# A nanobody against the C-terminal domain of a clostridial GreA/GreB factor

The surface covered by this nanobody lay on the C-terminal domain of a GreA/GreB transcription elongation factor from Clostridia. It spanned an acidic turn between two strands, a neighboring patch of aromatic and aliphatic side chains, and the loops bordering that patch. Every structure and binding outcome described here came from computational prediction, and none was measured in an experiment.

Target sequence: MLKDAEVINEEDVQTTEVNVGTTVRIQDLETDEEFSYKIVGTTEADPLNNKISNASPVGKALIGNKVGDEVEIEAPAGKISYKVLAIKK

Starting nanobody: QVQLVESGGGLVQAGGSLRLSCAASGFTISTRAGAWYRQAPGKEREWVAAISANGGITRYADSVKGRFTISRDNAKNTVYLQMNSLKPEDTAVYYCNVRPPPAFDGAPPYWGQGTQVTVSA

Modelled complex:
């Protein structure tokens, strides 16, 4: 089925979506603090080693977003916003 | 019991200074970002300042830049807001908030009860 290898450049990285198995760098929009996480299934979650579940509030909200997207999570105590800075497979 | 308690508010004349404290008990703030918000009567709560967990990054709303300084002392489990050159428009209830990093399931932040700051003309 696959016929040719294609050259991947920085613009192709920007079209990649956050999904299970990807590593995402995000920025907290209140503090500008940056975090890098691998998105994993719930049984593989390990917050101390920067692995977050795709089912967690933050992990779920990140799924499907691209570089440059802002993600808002509404919680009873307020809103939390992150910006997707980079995605790696 | 888990508590986050603001103190240091009061009545001050325009041009004056106040230092707010936000002390946590029953939990440790060293991995949590800190922030101050304020709410004037009849208005929505607005963000004022934020500080990263280790204190290395600080940010301010445009309306307070150059006048307010956020800081923290993780050994004392406390976040501070130094407010200088106060104006009547700074009058509000000030709330402290500390929240976990994203890896901890996006748990809601802890909030204090608020401390009143009143700046007279």
């Amino acid at each position: 089925m696959l016929k040719d290898a294609e050259v991947i450049n920085e613009e192709d990285v920007q079209t990649t979506e956050v999904n299970v198995g990807t590593t995402v760098r995000i920025q907290d929009l209140e503090t500008d603090e940056e975090f890098s996480y691998k998105i994993v299934g719930t049984t593989e979650a390990d917050p101390l080693n920067n692995k977050i579940s795709n089912a967690s509030p933050v992990g779920k909200a990140l799924i499907g977003n691209k570089v440059g997207d802002e993600v808002e999570i509404e919680a009873p105590a307020g809103k939390i916003s992150y910006k997707v800075l980079a995605i790696k497979k | 019991q888990v508590q986050l308690v603001e103190s240091g508010g009061g009545l001050v004349q325009a041009g004056g200074s106040l230092r707010l404290s936000c002390a946590a008990s029953g939990f440790t703030i060293s991995t949590r970002a800190g922030a101050w918000y304020r709410q004037a009567p009849g208005k929505e709560r607005e963000w004022v300042a934020a500080i990263s967990a280790n204190g290395g990054i600080t940010r301010y709303a445009d309306s307070v830049k150059g006048r307010f300084t956020i800081s923290r002392d993780n050994a004392k489990n406390t976040v501070y807001l130094q407010m200088n050159s106060l104006k009547p428009e700074d009058t509000a209830v000030y709330y402290c908030n500390v929240r976990p990093p994203p890896a901890f399931d996006g748990a809601p932040p802890y909030w204090g009860q608020g401390t009143q700051v009143t700046v007279s003309a």

Residues are numbered sequentially along each chain, without an antibody numbering scheme. In the starting model, the binder's CDR2, nearby framework and CDR3 residue R99 met the target's acidic stretch, D28 to E33. The rest of CDR3 lay across target F35, Y37, V58 and Y82 and reached the loops carrying P47 and A77. Each variant was compared with its parent, the best design at that point.

## A53→R, P101→L, F104→Y and P109→I

The first variant combined A53→R, P101→L, F104→Y and P109→I, and was predicted to bind more tightly than the starting design. In CDR2, A53 had only grazed target E33, whereas arginine formed a salt bridge and a backbone hydrogen bond with it. In CDR3, L101 added target D28 and E33 to the existing F35 contact, while Y104 kept target P47 but lost L48.

P109 had touched only target A77. Isoleucine also packed against A75, G78 and I80, and made a main-chain hydrogen bond to P76, which proline, lacking an amide hydrogen, could not donate. Binder W111 lost its packing on A77. No single mutation could take the credit, and all four were carried forward.

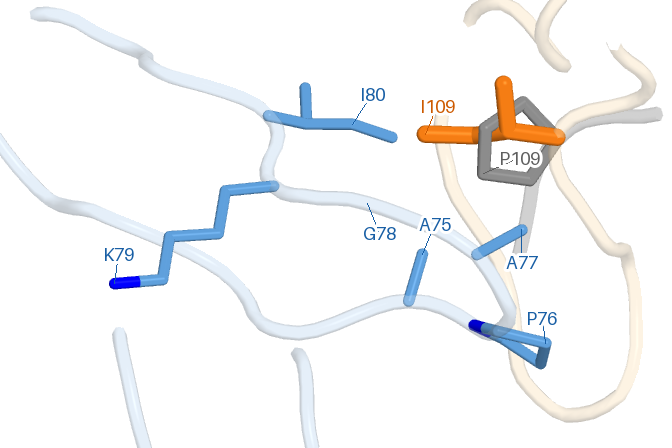
P109→I beside target residues A75 to I80, with the old side chain in gray, the new one in orange and the target in blue. Only one of the repeated predictions is pictured each time, with dashes for its possible hydrogen bonds; the discussion ignores those that don't recur across predictions.

## A50→R

Modeling suggested that A50→R in CDR2 cost the binder much of its affinity. Alanine had packed against target E30, and with arginine no reliable pose emerged. A positive charge might seem suited to glutamate, but binder Y37, W47 and R99 already surrounded E30, probably leaving too little room.

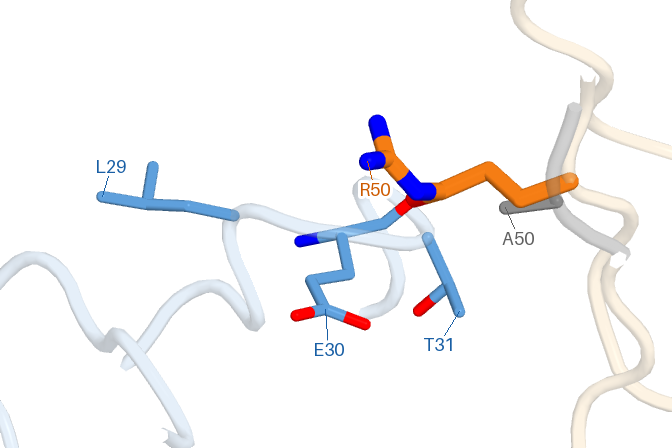
A50→R near target L29, E30 and T31.

## R59→K

Against the parent, R59→K in CDR2 came out about equal in predicted binding. Lysine preserved the salt bridge to target D32 and the packing on T31 and D32, and hydrogen-bonded to the L29 backbone. Either long, positive side chain apparently served here. The parent kept its arginine.

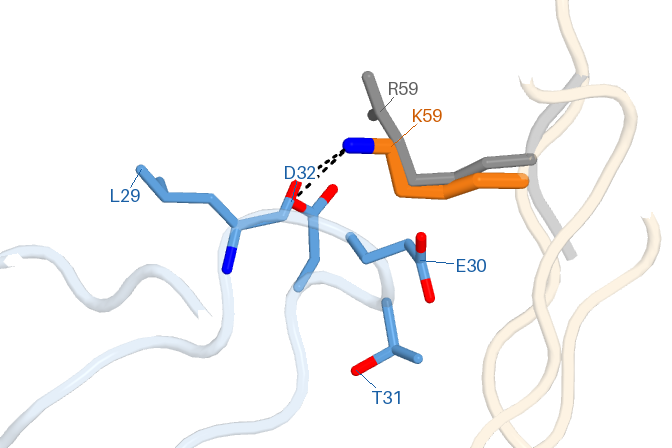
R59→K with target L29, E30, T31 and D32.

## A50→N

The A50→N variant was predicted to be a far looser binder than the parent. Asparagine hydrogen-bonded to the backbone of target E30 and packed on E30 and T31, but binder W47 lost its own contact with E30. Together with the arginine result, this suggested that position 50 needed to stay small, even when a larger residue offered a hydrogen bond.

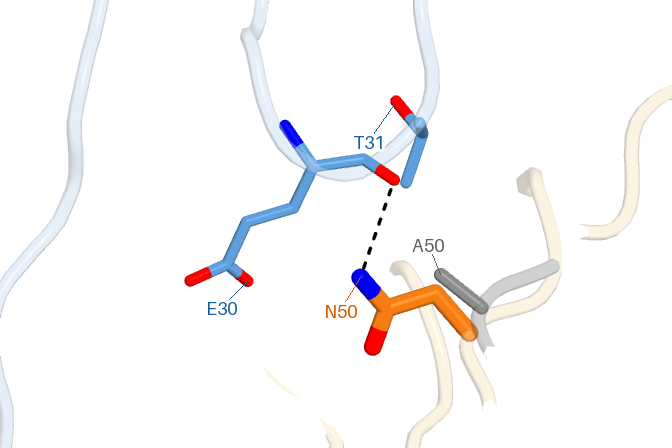
A50→N next to target E30 and T31.

## A33→Y

With A33→Y in CDR1, modeled affinity fell sharply. Alanine had just brushed target T31, and the tyrosine variant could not be placed with confidence. The slight original contact may have marked a narrow gap that could not hold an aromatic ring.

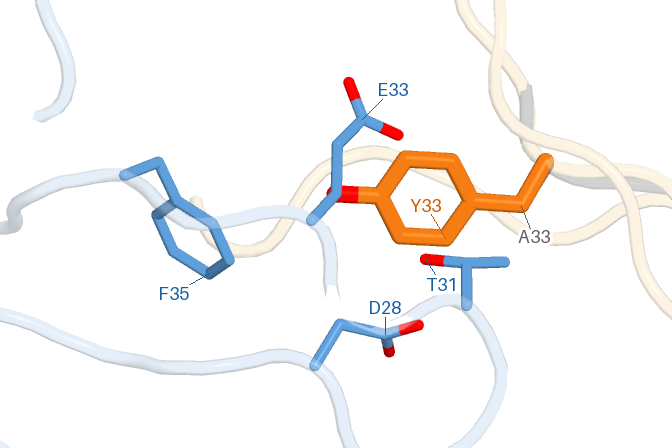
A33→Y, overlaid on the parent's pose, near target D28, T31, E33 and F35.

## L101→P

Compared with the parent, the reversion L101→P improved predicted binding. Proline gave up leucine's contacts with target D28 and E33 and kept only F35. Elsewhere, binder R53 gained packing on target F35, and binder P100 on I80. Restoring the run of prolines from 100 to 102 may have stiffened CDR3 in a shape that suited its neighbors. This variant became the parent, retaining R53, Y104 and I109.

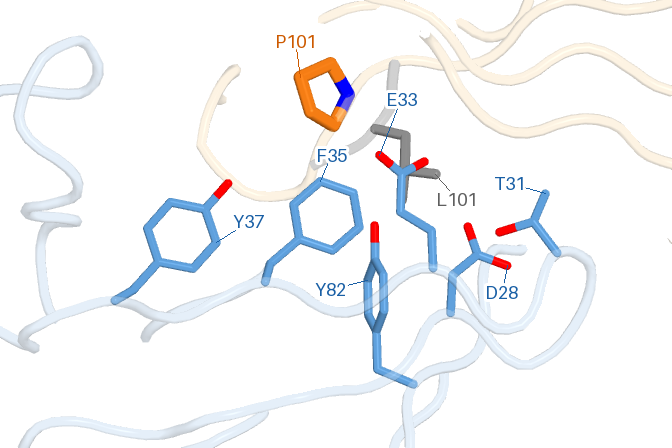
L101→P among target D28, E33, F35, Y37 and Y82.

## G106→S

G106→S in CDR3 gave a binder predicted to be weaker than the parent. Glycine had made marginal contact with target P76, and serine made no consistent contact at all. Binder P100 also lost target I80, and binder D105 lost S56. Glycine can adopt backbone angles that other residues resist, so serine may have distorted the loop.

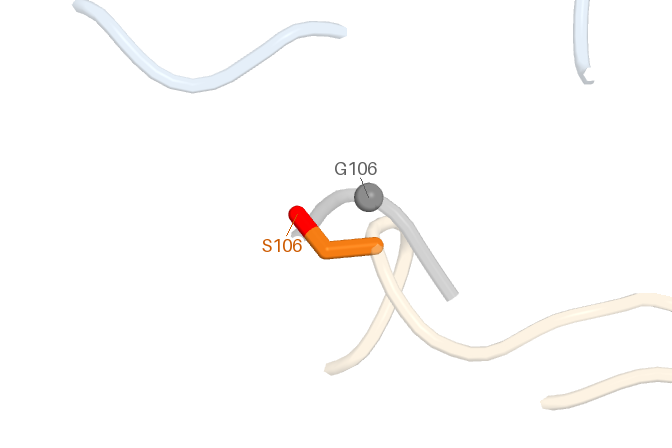
G106→S, with no target residue close enough to be drawn.

## A35→M, I51→L, P102→Y and D105→T

Modeling indicated a large loss of affinity upon A35→M, I51→L, P102→Y and D105→T. The pose shifted. P102 had nestled among target I26, F35, Y37, V58 and Y82, but tyrosine lay against P47 and L48 instead, while binder A103 took up V58 and Y82. T105 kept target S56 and traded P57 for P47.

At the acidic turn, M35 packed on target E30, and L51 lost a faint contact with T31. Binder A33 gained T31, but binder Y37 lost its hydrogen bond to E30, and binder I57 and R59 lost packing on E33 and T31, respectively. Leaving the hydrophobic patch at position 102 was a plausible cause, though the four effects could not be separated.

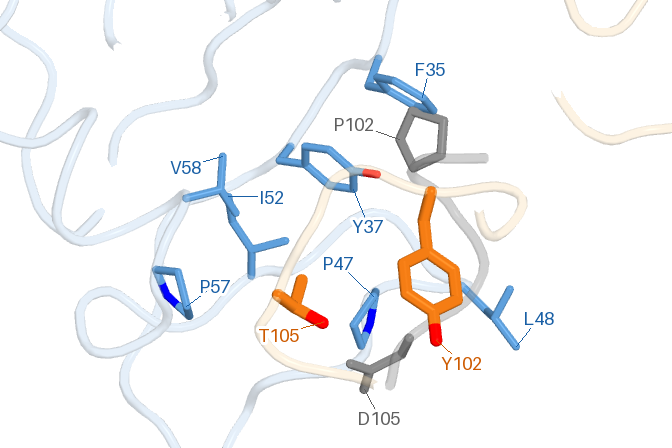
P102→Y and D105→T, with the parent overlaid on the new pose, near target F35, Y37, P47, L48, P57 and V58.

## S52→T

Relative to the parent, S52→T in CDR2 was predicted to bind less well. Threonine packed on target E33 as serine had. However, binder R53 lost its backbone hydrogen bond and packing with E33, and binder I57 lost contact with it too. The extra methyl group seemed to disturb the fit of CDR2 around this glutamate.

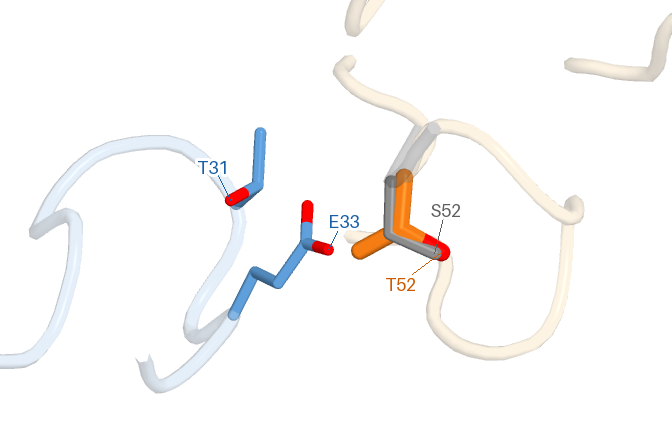
S52→T beside target T31 and E33.

## R99→Y

The R99→Y variant, altered at the base of CDR3, was expected to bind far more loosely than the parent. Arginine had formed salt bridges with target D28 and E30 and packed on E30 and I80. With tyrosine, no credible complex was found. A neutral ring could not pair with the two carboxylates, which suggested that the charge helped anchor the binder.

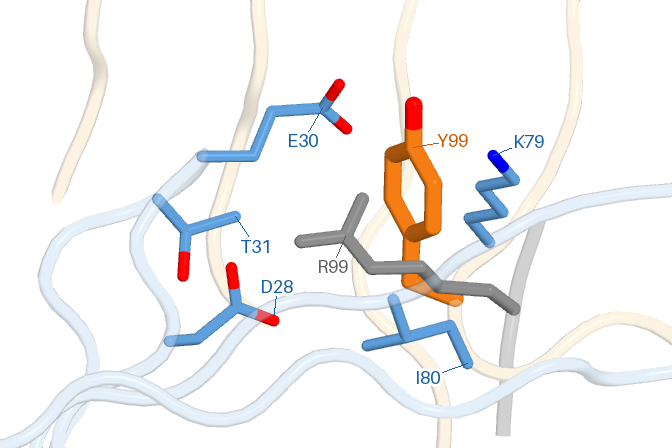
R99→Y, overlaid on the parent's pose, near target D28, E30 and I80.

## R32→Y, R53→A, G56→S and I109→P

Upon R32→Y, R53→A, G56→S and I109→P, the binder lost a great deal of predicted affinity. Binder positions 32 and 56 had no stable target contact before or after. A53 kept the backbone hydrogen bond to target E33 but lost the salt bridge and the packing on E33 and F35. P109 retained only target A77, without the hydrogen bond to P76, and binder P100, D105 and P108 also lost contacts. The two reversions were the likelier causes, although neither was isolated.

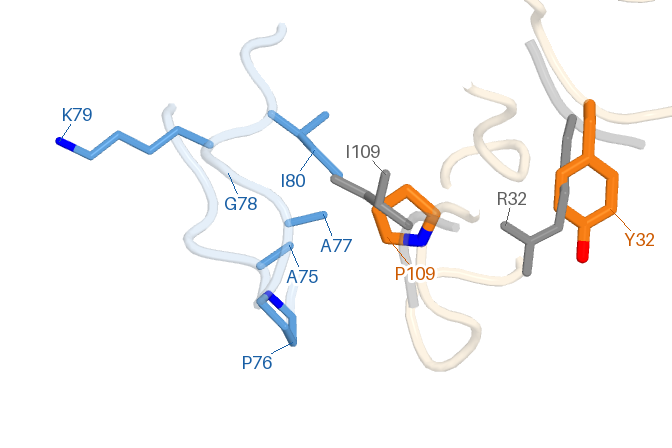
I109→P and R32→Y, with target residues A75 to I80.

## R99→G, P101→D, P102→K and D105→R

Set against the parent, R99→G, P101→D, P102→K and D105→R together were far worse in predicted binding. No dependable pose resulted. These CDR3 mutations removed the arginine that bridged target D28 and E30, put charges where two prolines had met the patch around target F35, and reversed the charge beside target S56 and P57. Any of these could have contributed.

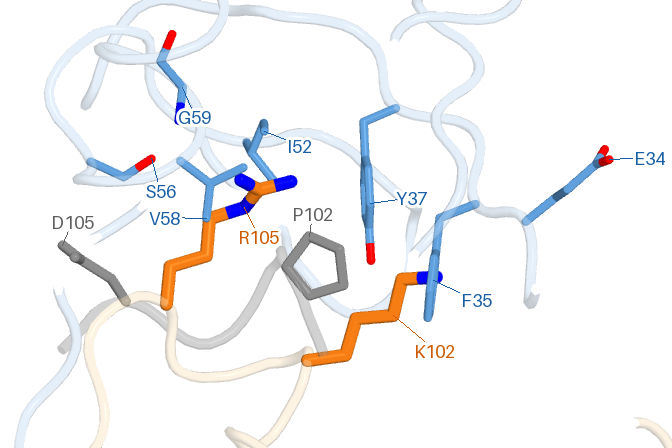
P102→K and D105→R, overlaid on the parent's pose, near target F35, Y37, I52, S56 and V58.

## D105→V

D105→V in CDR3 produced a binder predicted to be tighter than the parent. Aspartate had rested against target S56 and P57 without a salt bridge. Valine packed instead on target V58 and I73, at the edge of the patch occupied by binder P102. Replacing an unpaired charge with a compact hydrophobic group probably extended that nonpolar contact. This variant became the parent.

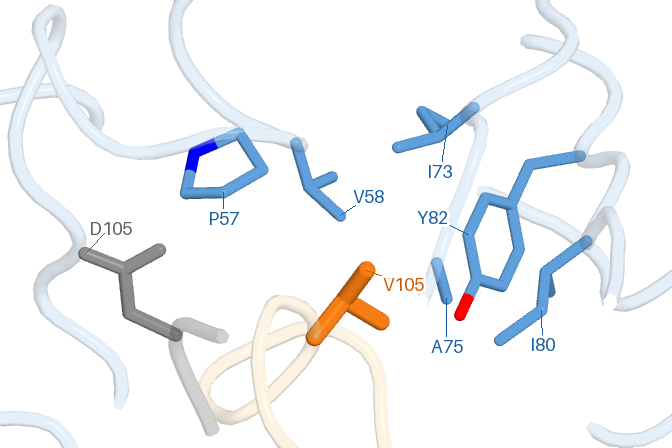
D105→V, with the parent overlaid on the new pose, near target P57, V58, I73 and I80.

## I109→Q

Modeling pointed to a steep drop in affinity upon I109→Q. Glutamine touched only target A77, losing A75, G78, I80 and the main-chain hydrogen bond to P76. Binder W111 regained packing on A77, but binder P100 lost I80, V105 lost I73, and R53 lost its backbone hydrogen bond to E33. A flexible, polar side chain appeared to fit this largely nonpolar loop poorly.

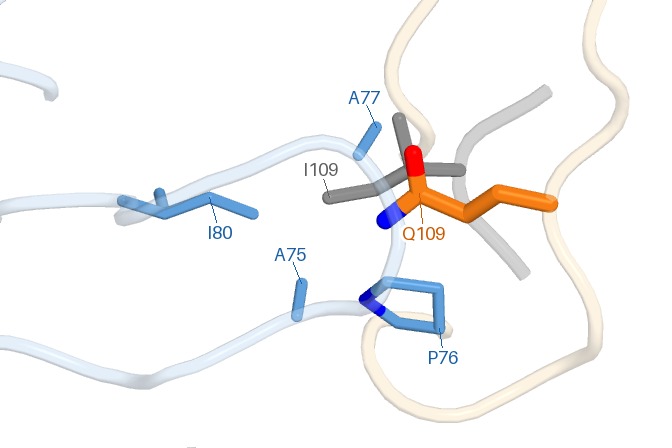
I109→Q, with the parent overlaid on the new pose, beside target A75, P76, A77 and I80.

## A35→H, R99→N, A103→V and Y104→F

Next to the parent, the combination of A35→H, R99→N, A103→V and Y104→F fared far worse in predicted binding. Its placement on the target was uncertain. In the parent, A35 had skimmed target E30, A103 had packed on target Y37 and P47 with a backbone hydrogen bond to Y37, and Y104 had touched P47. Phenylalanine at 104 had been compatible with the starting pose. Losing the R99 salt bridges was a stronger suspect, though added bulk at 35 or 103 might also have mattered.

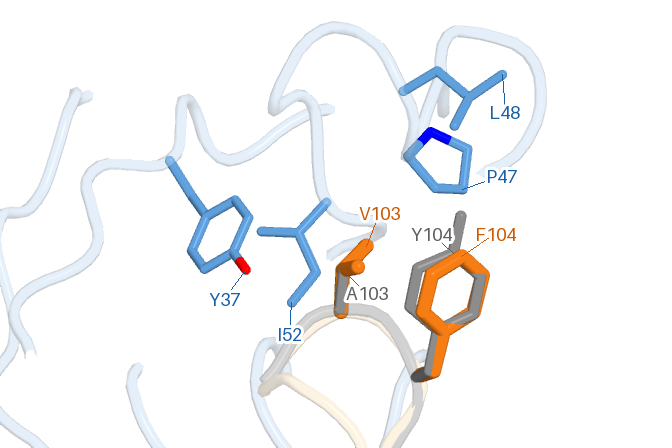
A103→V and Y104→F near target Y37, P47, L48 and I52.

## I109→L

The I109→L variant was predicted to be a much looser binder than the parent. Like glutamine and proline, leucine reached only target A77 and lacked the hydrogen bond to P76. Binder W47, R99 and W111 gained contacts with target E30, D28 and A77, respectively, while binder A50, I57 and P100 lost T31, E33 and I80. Hydrophobicity alone was evidently insufficient. Isoleucine branches closer to the backbone, which may have favored both the packing and the extended conformation needed for that hydrogen bond.

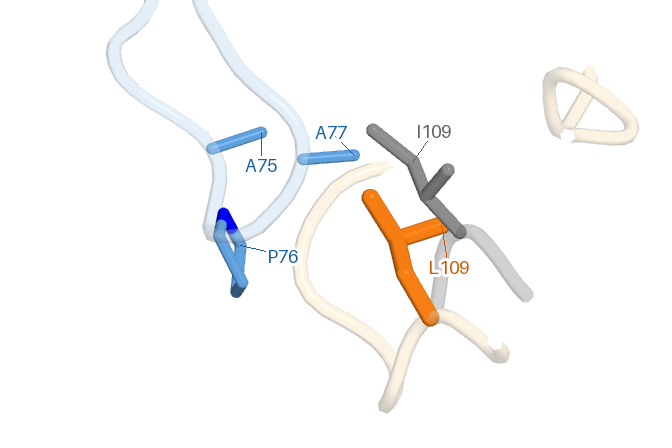
I109→L, with the parent overlaid on the new pose, beside target A75, P76 and A77.

## P102→M

With P102→M, computed affinity declined severely. Methionine kept target I26, Y37, V58 and Y82, lost F35, reached L62 and I73, and added a backbone hydrogen bond to Y82. These contacts did not explain the outcome. Proline's rigidity, or its fit against F35, may have mattered more than deeper reach.

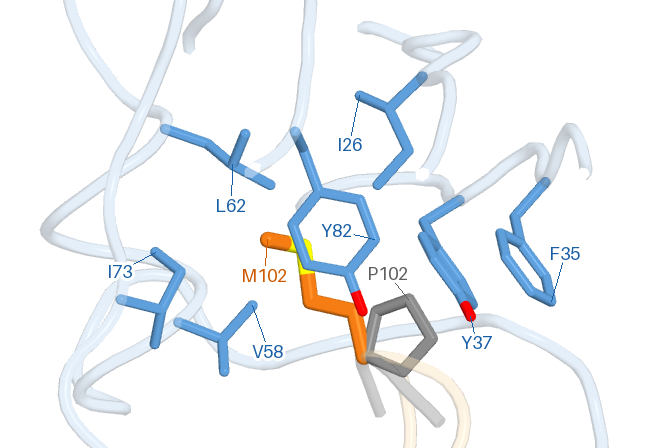
P102→M among target I26, F35, Y37, V58, L62, I73 and Y82.

## I57→D, R99→G, Y104→H and I109→K

Measured against the parent in the model, I57→D, R99→G, Y104→H and I109→K gave far weaker predicted binding. No convincing pose was obtained. Aspartate put a negative charge where isoleucine had packed on target D32 and E33, inviting repulsion. The other mutations removed the salt bridges to target D28 and E30, changed the ring against P47, and replaced the isoleucine at the A75 to I80 loop. Their separate costs remained unknown.

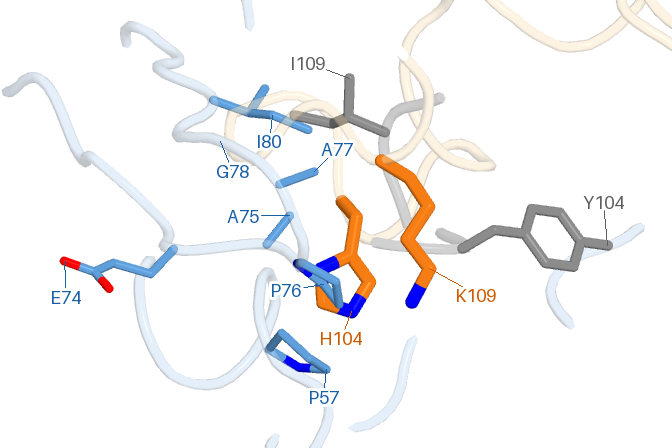
I109→K and Y104→H, overlaid on the parent's pose, near target P57, A75, P76, A77 and I80.

## S52→T, R53→N, P102→I and Y104→K

The variant carrying S52→T, R53→N, P102→I and Y104→K was predicted to bind much more weakly than the parent. T52 touched target T31 as well as E33, but N53 held none of arginine's contacts with E33 and F35. I102 kept target F35, Y37 and Y82 while losing I26 and V58, and K104 let go of P47. S52→T had been unfavorable alone, and the other losses plausibly added to it.

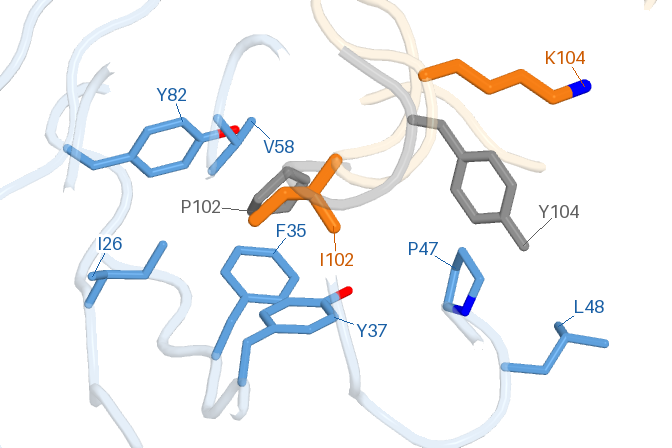
P102→I and Y104→K near target I26, F35, Y37, P47, V58 and Y82.

## The final design

The best design was the D105→V variant, which differed from the start by A53→R, F104→Y, D105→V and P109→I. It was predicted to bind far better than the starting nanobody, with a confidently modeled interface.

Final sequence: QVQLVESGGGLVQAGGSLRLSCAASGFTISTRAGAWYRQAPGKEREWVAAISRNGGITRYADSVKGRFTISRDNAKNTVYLQMNSLKPEDTAVYYCNVRPPPAYVGAPIYWGQGTQVTVSA

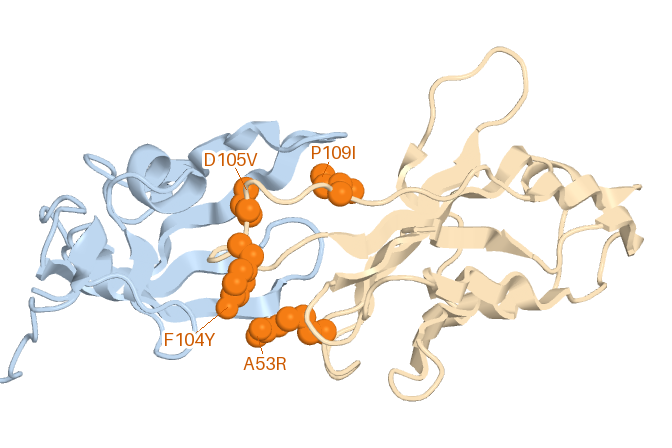
The final complex, with the target in pale blue, the binder in pale orange and the side chains that differ from the start as orange spheres.

## What this target wants from a binder

At the target's acidic turn, the predictions favored well-placed positive charges: binder R99 against D28 and E30, arginine or lysine at 59 against D32, and probably R53 against E33, although that residue was never varied alone. Every variant lacking R99 lost a reliable pose. Close to the turn, they favored small residues, namely binder A33, A50 and S52, with framework Y37 and W47 left to hold target E30.

On the hydrophobic patch, they favored compact nonpolar side chains: binder P102 among target I26, F35, Y37, V58 and Y82, and V105 against V58 and I73. At the target's A75 to I80 loop, isoleucine at binder position 109 was preferred even over leucine. P101 and G106 appeared to support the shape of CDR3, and the choice of tyrosine over phenylalanine at 104 remained unresolved.

The predictions argued against crowding the acidic turn, removing the charge at 99, replacing P102 or I109, and judging a mutation by its own added contacts, since several such gains came with weaker modeled binding.